# Fitting a minibinder to a staphylococcal acetyltransferase

An arginine reaches out from one strand of the target, a GNAT family acetyltransferase from Staphylococcus, to hold both the side chain and the backbone of an aspartate in the binder's tail. Ahead of that tail, the 80-residue minibinder has three helices. All structures and binding effects described here are computed, not measured.

Target sequence: MHFKKATIEDVAIIHKLMMDAFAEYANVKVPSTALLEKEDDIRKSFLHHKEEAIIAYDADKPVGMLRFKINNQALSFHRVSIDSKVQGRGIGKQLLNYLEYHSYQNGITELVCKVRMNVTKNMKFYSDLGYVISDKKILTKPNNQLLELATMTKLLN

Starting binder: NPNMTLEEQQQELVKVFDYLIDKINKGKFTMAESLKKFGEGFDVLYAEAKKSLTEAELKEFRDDFESGKRLIMSLFDGNN

A model of the two together, with the target as the first chain:
Amino acid sequence: MHFKKATIEDVAIIHKLMMDAFAEYANVKVPSTALLEKEDDIRKSFLHHKEEAIIAYDADKPVGMLRFKINNQALSFHRVSIDSKVQGRGIGKQLLNYLEYHSYQNGITELVCKVRMNVTKNMKFYSDLGYVISDKKILTKPNNQLLELATMTKLLN
Amino acid sequence: NPNMTLEEQQQELVKVFDYLIDKINKGKFTMAESLKKFGEGFDVLYAEAKKSLTEAELKEFRDDFESGKRLIMSLFDGNN
Repeated sequence: MHFKKATIEDVAIIHKLMMDAFAEYANVKVPSTALLEKEDDIRKSFLHHKEEAIIAYDADKPVGMLRFKINNQALSFHRVSIDSKVQGRGIGKQLLNYLEYHSYQNGITELVCKVRMNVTKNMKFYSDLGYVISDKKILTKPNNQLLELATMTKLLN
Repeated sequence: NPNMTLEEQQQELVKVFDYLIDKINKGKFTMAESLKKFGEGFDVLYAEAKKSLTEAELKEFRDDFESGKRLIMSLFDGNN
């Protein structure tokens, strides 16, 4: 398993990994907005909004990614995507461990993400990695459905 | 400005977007407030853009606006 900071040429790979990973959210009460994103949205975010990404490779095959932004010494990440055909191999943990190492090497002191509280597998995943709930919000989506989000934070050092 | 290029209009939209992202990160705006304010900023820019840009350029600018809305929405969505 090796990890790479994405370049603009990797946007199609990132988009495909995201669409495949988030397909399970197509028919839930609050669908994921990941399913609405286009390749060009990601490209524009990289070029104009200082977004970056990390891709995990199994040999030459892209098998995971996450997208992130740095603001001062905090890194917020989202859209953690693991190829469903290789889930259960600890790739998610390896990707987040690499993010933590990379962040520490760049002077980052805080990792932040937002997690749907009703997705208990994800809450447990981040909790097992040392993330703690730092905030909770209830959001009303356009279809009048409620979405309860936890902000989960890991302090480095 | 009556003679702004597409690139100059895009830069103005990025400024509106960046202002909203800063306010969202500080907990100041809901998703609905953010989308409304983004739309208001775009409408002002688009009214000027219609005076000078081609239809192809106007479509690209509308696509930039739709892209920005999707990025704003993503801030209220949660991770996998």

Each step makes one or more substitutions in the incumbent, the best binder so far, and is judged against it.

## The faces of helices 1 and 3

Problem 1. Binder L71, on helix 3, rests against target S45. In which direction does L71Y push binding?

Solution. Downward, by prediction. Y71 reaches target E51 and H78, while binder M31 and R70 lose packing contacts. The ring may be too bulky to fit without shifting the binder.

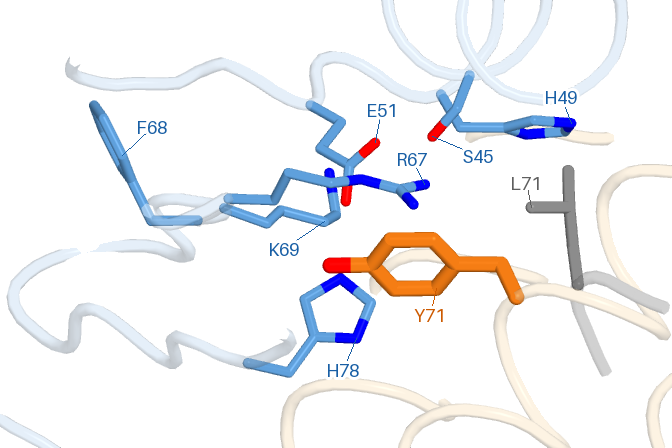
L71Y is shown near target S45, E51 and H78, with the old side chain gray, the new one orange and target residues blue. Each close-up shows one of several predicted models, with close polar atoms joined by dashes; only those that persist from model to model count as bonds in the text.

Problem 2. Binder I21, on helix 1, has no lasting contact with the target. How would I21E change engagement?

Solution. It greatly strengthens predicted engagement and is carried forward. E21 lies against target K69 and forms a salt bridge with it. The likely gain is a complementary charge where isoleucine offers none.

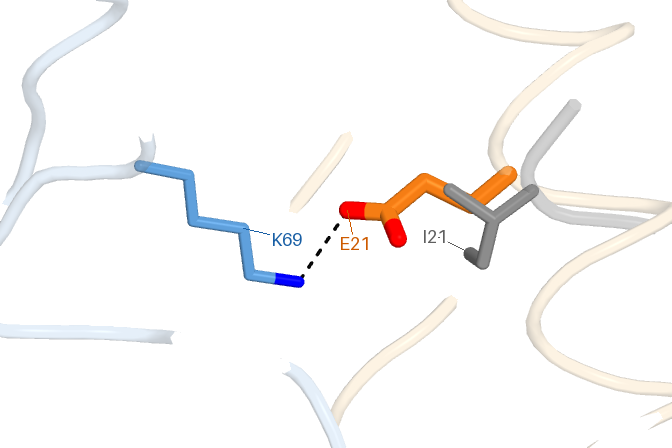
I21E is shown with target K69.

## The tail and the helices behind it

Problem 3. Binder F17 packs against target H49. In the tail, N79 hydrogen-bonds to target R79, K114, N122 and Y126, and N80 to target A21 and Y25. Which binds more tightly, the F17Q, N79H, N80L variant or the incumbent?

Solution. The incumbent is predicted to. Q17 adds a hydrogen bond to target H49, but H79 and L80 keep only packing, against target H78 and against target F22 and Y25, respectively. The lost tail bonds are a plausible cause, though no substitution is isolated.

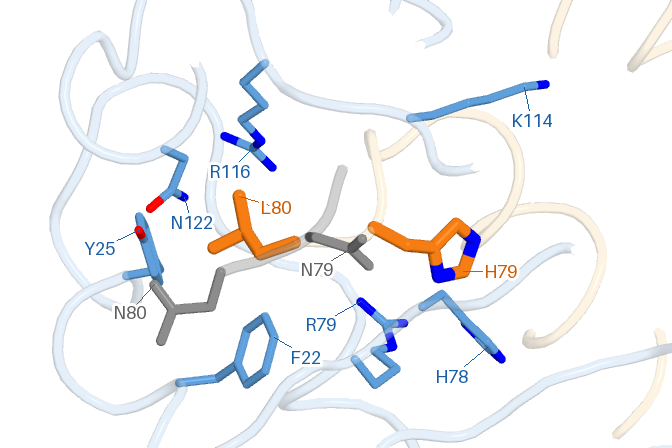
N79H and N80L are shown among target F22, Y25, H78 and K114.

Problem 4. Binder D64 pairs with target K44, the L75 backbone bonds to target K114, and D77 holds target T33 and R116. Do D64S, L75A and D77E undermine what the incumbent does well?

Solution. No, the variant is predicted to keep pace, and a tie leaves the incumbent in place. S64 loses its salt bridge, while A75 retains the backbone bond. E77 keeps its partners and adds target L139, L147 and K141, so gains may offset losses.

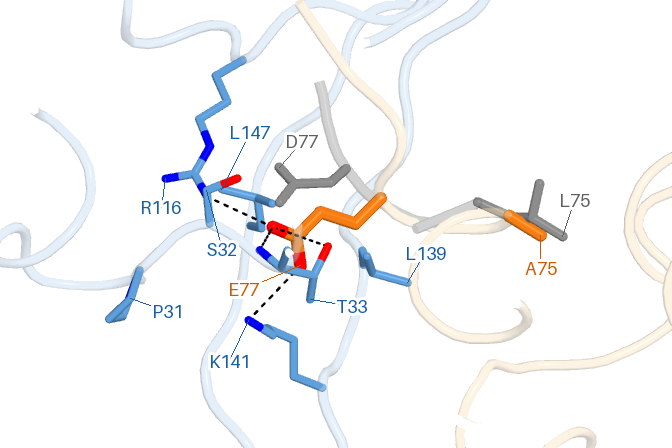
D77E and L75A are shown with target T33, R116, L139 and K141.

Problem 5. Binder V14 touches target H48 and H49, R70 forms a salt bridge with target D41, and G78 grazes target R116 and its neighbors. In deciding what to keep, should we expect worse binding from V14R, R70L and G78N?

Solution. Yes, predicted binding is worse. R14 bonds to the backbone of target H48 but leaves H49. L70 trades the salt bridge for packing, and N78 bonds to target R116 while the last two tail residues lose some packing. Crowding of the tail is possible, but the effects cannot be separated.

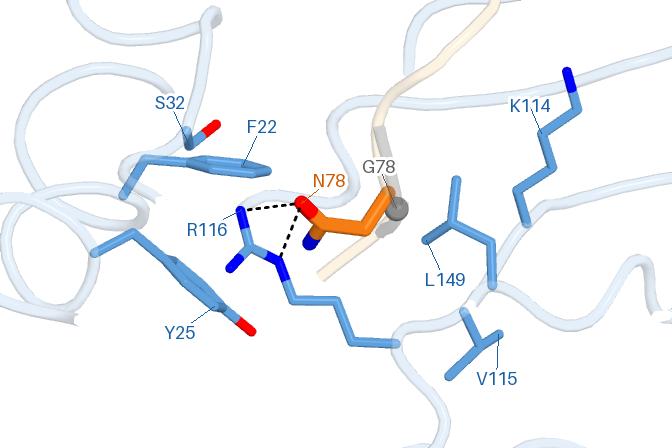
G78N is shown among target F22, K114, V115 and R116.

## Along the target's D41 helix and its surroundings

Problem 6. Binder V14 meets target H48 and H49, K28 has no stable partner, and L71 now lies against target D41 and S45. Could V14T, K28E and L71I boost affinity?

Solution. No, they are predicted to reduce it. T14 and I71 only brush the target, and E28 stays out of contact. Looser packing at either 14 or 71 could account for the loss.

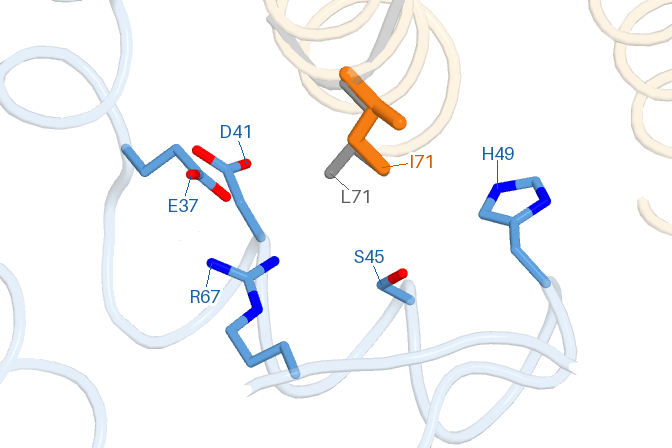
L71I is shown with target D41, S45 and H49.

Problem 7. Binder D63, on helix 3, scarcely reaches target K44. In which direction does D63S push binding?

Solution. Nowhere; predicted binding stays put. S63 hydrogen-bonds to target K44, while binder D18 loses its bond to target H49. A bond at the rim probably earns little, since water competes for it.

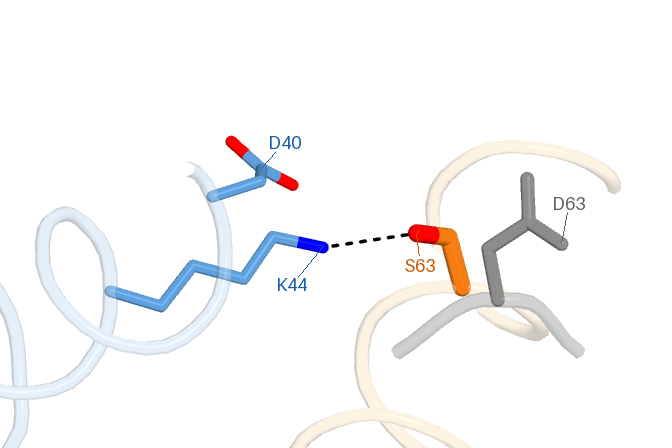
D63S is shown near target D40 and K44.

Problem 8. Binder L71 sits against target D41 and S45. How would L71V change engagement?

Solution. It weakens modelled engagement. V71 makes no lasting contact, and binder N79 loses bonds to target R79 and Y126. Valine appears too short to span the gap.

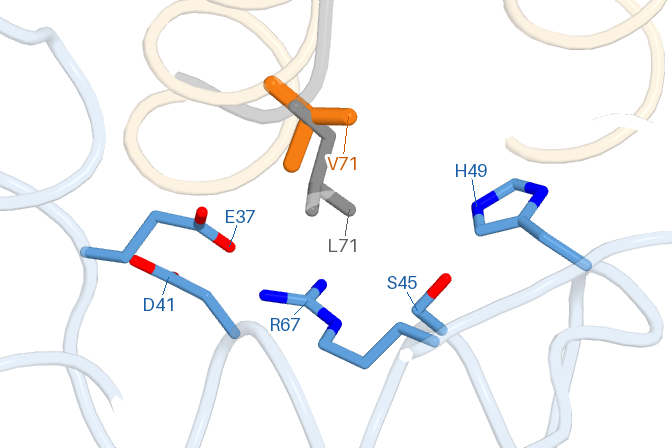
L71V is shown with target D41, S45 and H49.

Problem 9. Binder D63 grazes target K44, D64 pairs with that lysine, and N80 contacts target A21, F22 and Y25. Which binds more tightly, the D63F, D64F, N80R variant or the incumbent?

Solution. Neither; the predictions look equivalent. F63 finds no partner, F64 lies on target K44 and H48, and R80 adds a salt bridge to target E24. These contacts may compensate for the salt bridge given up at 64.

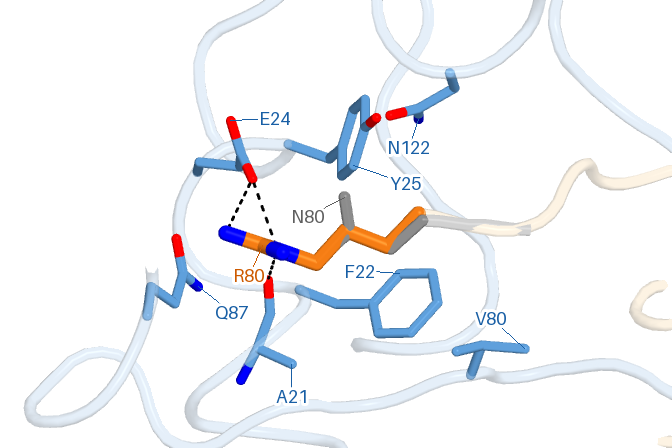
N80R is shown among target A21, F22, E24 and Y25.

Problem 10. Binder M31, on helix 2, rests on target K141 and P142. Does M31W undermine the incumbent's hold?

Solution. No, computed binding keeps pace. W31 retains both partners and reaches target T33, but binder F76 loses its backbone bond to target K141. The extra bulk seems to exchange one contact for another.

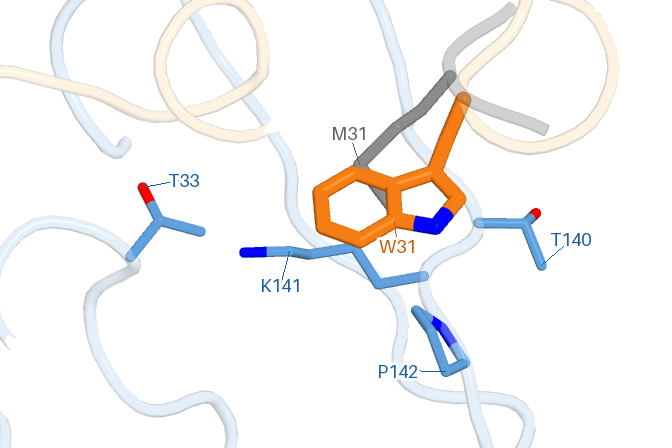
M31W is shown with target T33, K141 and P142.

Problem 11. Binder D63 makes only glancing contact with target K44. Should a D63V variant be set aside as binding worse than the incumbent?

Solution. It is predicted to bind about the same, so the incumbent stays. V63 is just as marginal a contact, which suggests that this position contributes little.

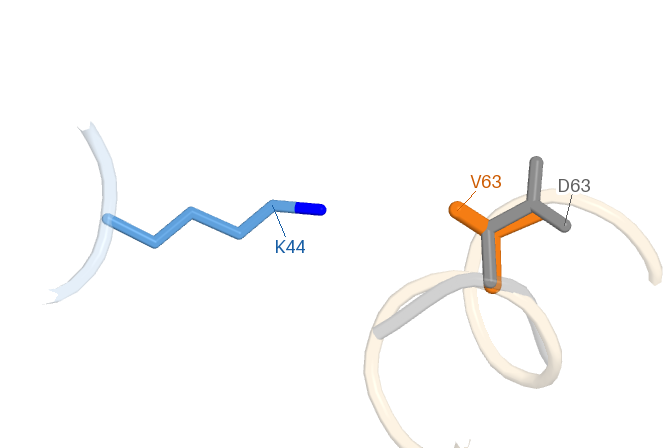
D63V is shown beside target K44.

## Around the target's H49 and across the helical face

Problem 12. Binder F17, on helix 1, leans on target H49. Could F17H boost affinity?

Solution. Yes, it is predicted to, and H17 enters the incumbent. The packing against target H49 persists, and binder D77 gains bonds to target S32 and R79. A more polar ring may suit the neighboring histidine, though the local contacts do not explain the gain.

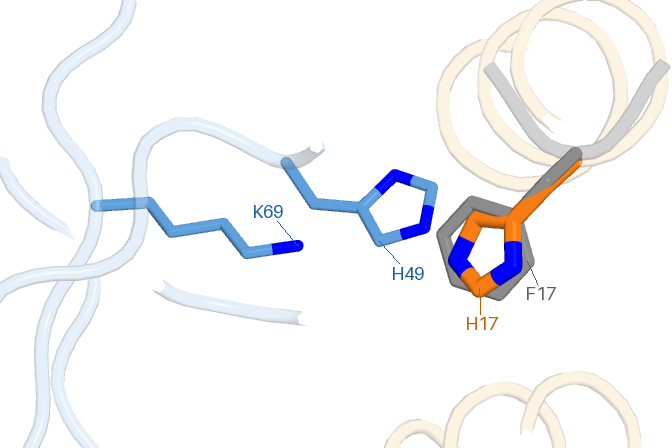
F17H is shown with target H49 and K69.

Problem 13. Binder L71 still contacts target D41 and S45. In which direction does L71M push binding?

Solution. Nowhere, by prediction. M71 keeps both partners and adds target K44 and H49, while a few contacts elsewhere lapse. Flexible methionine can apparently fill leucine's place as tyrosine and valine cannot.

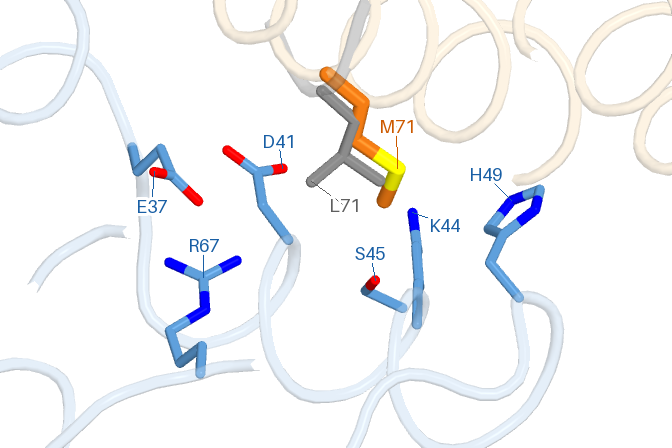
L71M is shown among target D41, K44, S45 and H49.

Problem 14. Binder H17 touches target H49, and M31 now only skims target K141 and P142. Binder R70 lies along target L36 and K38 and pairs with D41. How would H17Y, M31E and R70L change engagement?

Solution. They strengthen predicted engagement, and all three are carried forward. Y17 stays on target H49, E31 forms a salt bridge with target K141, and L70 packs against target L36, E37 and D41. Binder D18 and E60 also gain salt bridges, to target K69 and K44. Better charge matching may help, but no single substitution earns the credit, and R70L also appears in the weaker variant of step 5.

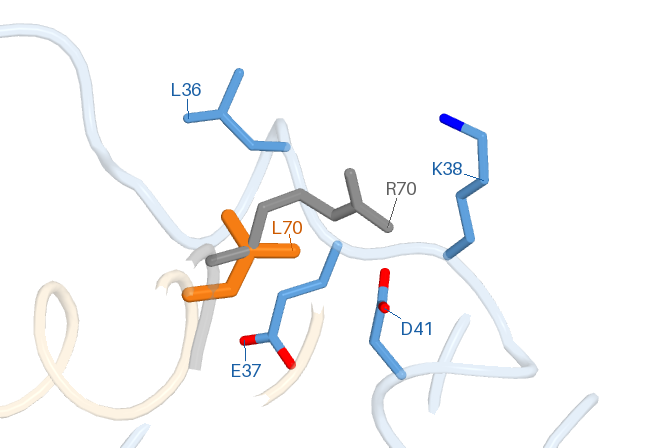
R70L is shown with target L36, E37, K38 and D41.

## The two ends of the interface

Problem 15. Binder D18 pairs with target K69, N79 bonds to target R79, K114, N122 and Y126, and N80 contacts target A21, F22 and Y25. Do D18A, N79E and N80T undermine the incumbent?

Solution. No, the variant is expected to keep pace. A18 loses the salt bridge, but E79 bonds to the target backbone at R79, V80, K114 and R116, and T80 uses its own backbone to hold target Y25 and N122. One bonding network seems to stand in for another.

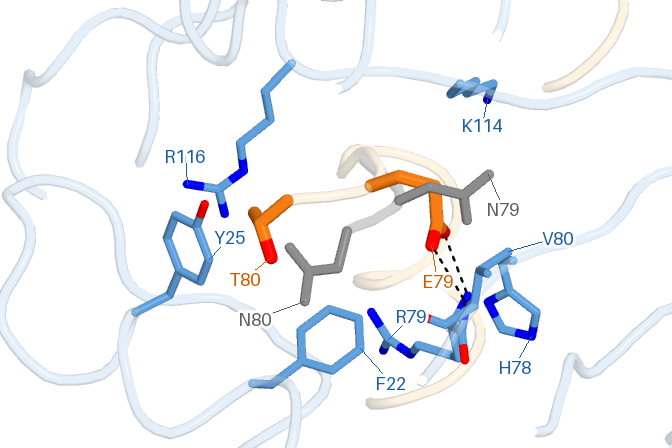
N79E and N80T are shown among target Y25, R79, V80, K114 and R116.

Problem 16. Binder Q10, on helix 1, rests against target H48. As we choose what to keep, should Q10Y bind worse than the incumbent?

Solution. Yes, it is predicted to bind worse. Y10 still meets target H48, but binder E60 loses its salt bridge and S67 its packing against target D41 and K44. The larger ring may disturb the seating of helix 3.

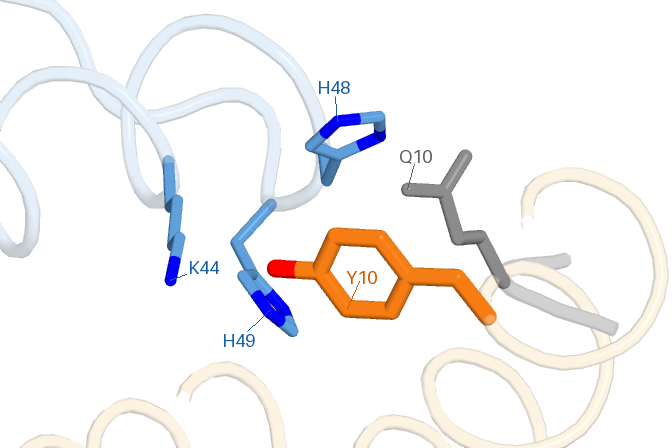
Q10Y is shown with target K44, H48 and H49.

Problem 17. Binder S74 brushes target T33, H78 and R79, the L75 backbone bonds to target K114, and N80 bonds to target A21 and Y25. Could S74Q, L75Y and N80M boost affinity?

Solution. No, predicted binding stays level. Q74 gains hydrogen bonds to target H78 and R79, while Y75 loses the backbone bond. M80 gives up asparagine's bonds but packs against target A21 and F22 and bonds through its backbone to target N122. These changes plausibly cancel.

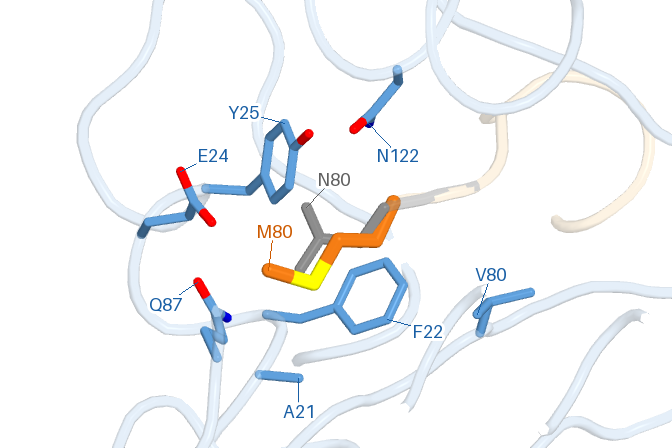
N80M is shown among target A21, F22, Y25 and N122.

Problem 18. Binder G78 lies just within reach of target F22, K114, V115, R116 and L149. In which direction does G78I push binding?

Solution. Downward, in the model. I78 packs against target H78 and K114, and the tail gains other contacts, so contacts alone do not explain the loss. Glycine may permit a backbone shape that larger residues strain, which would also fit step 5.

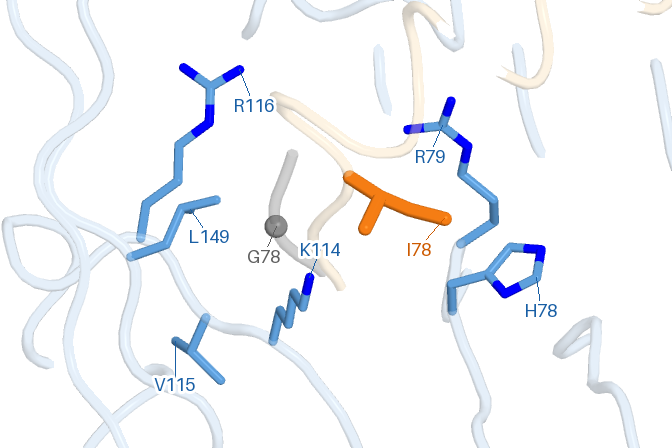
G78I is shown with target H78, K114, V115 and R116.

## The whole interface

The best design is the variant from step 14. It differs from the start by F17Y, I21E, M31E and R70L, is predicted to bind far better, and has a confidently modelled interface.

Final binder: NPNMTLEEQQQELVKVYDYLEDKINKGKFTEAESLKKFGEGFDVLYAEAKKSLTEAELKEFRDDFESGKLLIMSLFDGNN

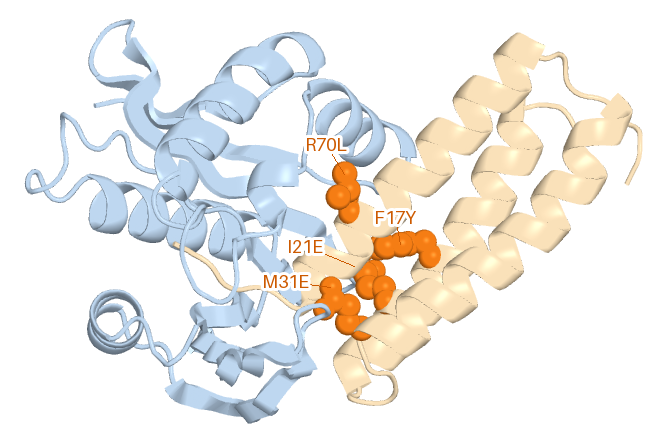
The final complex is shown with the target pale blue, the binder pale orange and the side chains that differ from the start as orange spheres.

The predictions favor acidic side chains facing the target's lysines. The clearest case is binder E21 against target K69, while E31 against target K141 has support only in combination with Y17 and L70. On the helices, they favor a polar ring at binder position 17 beside target H49, and leucine or methionine at 71. In the tail, they favor an acid at 77 for target T33 and R116, glycine at 78, and a residue at 79 that hydrogen-bonds to the target backbone, as asparagine and glutamate do.

Binder position 63 is permissive, and 64, 75 and 80 accept varied side chains in the combinations tried. The predictions argue against tyrosine at 10, tyrosine or valine at 71, and bulk at 78. With less certainty, since those substitutions come in groups, they also discourage isoleucine at 71 and replacing the valine at 14.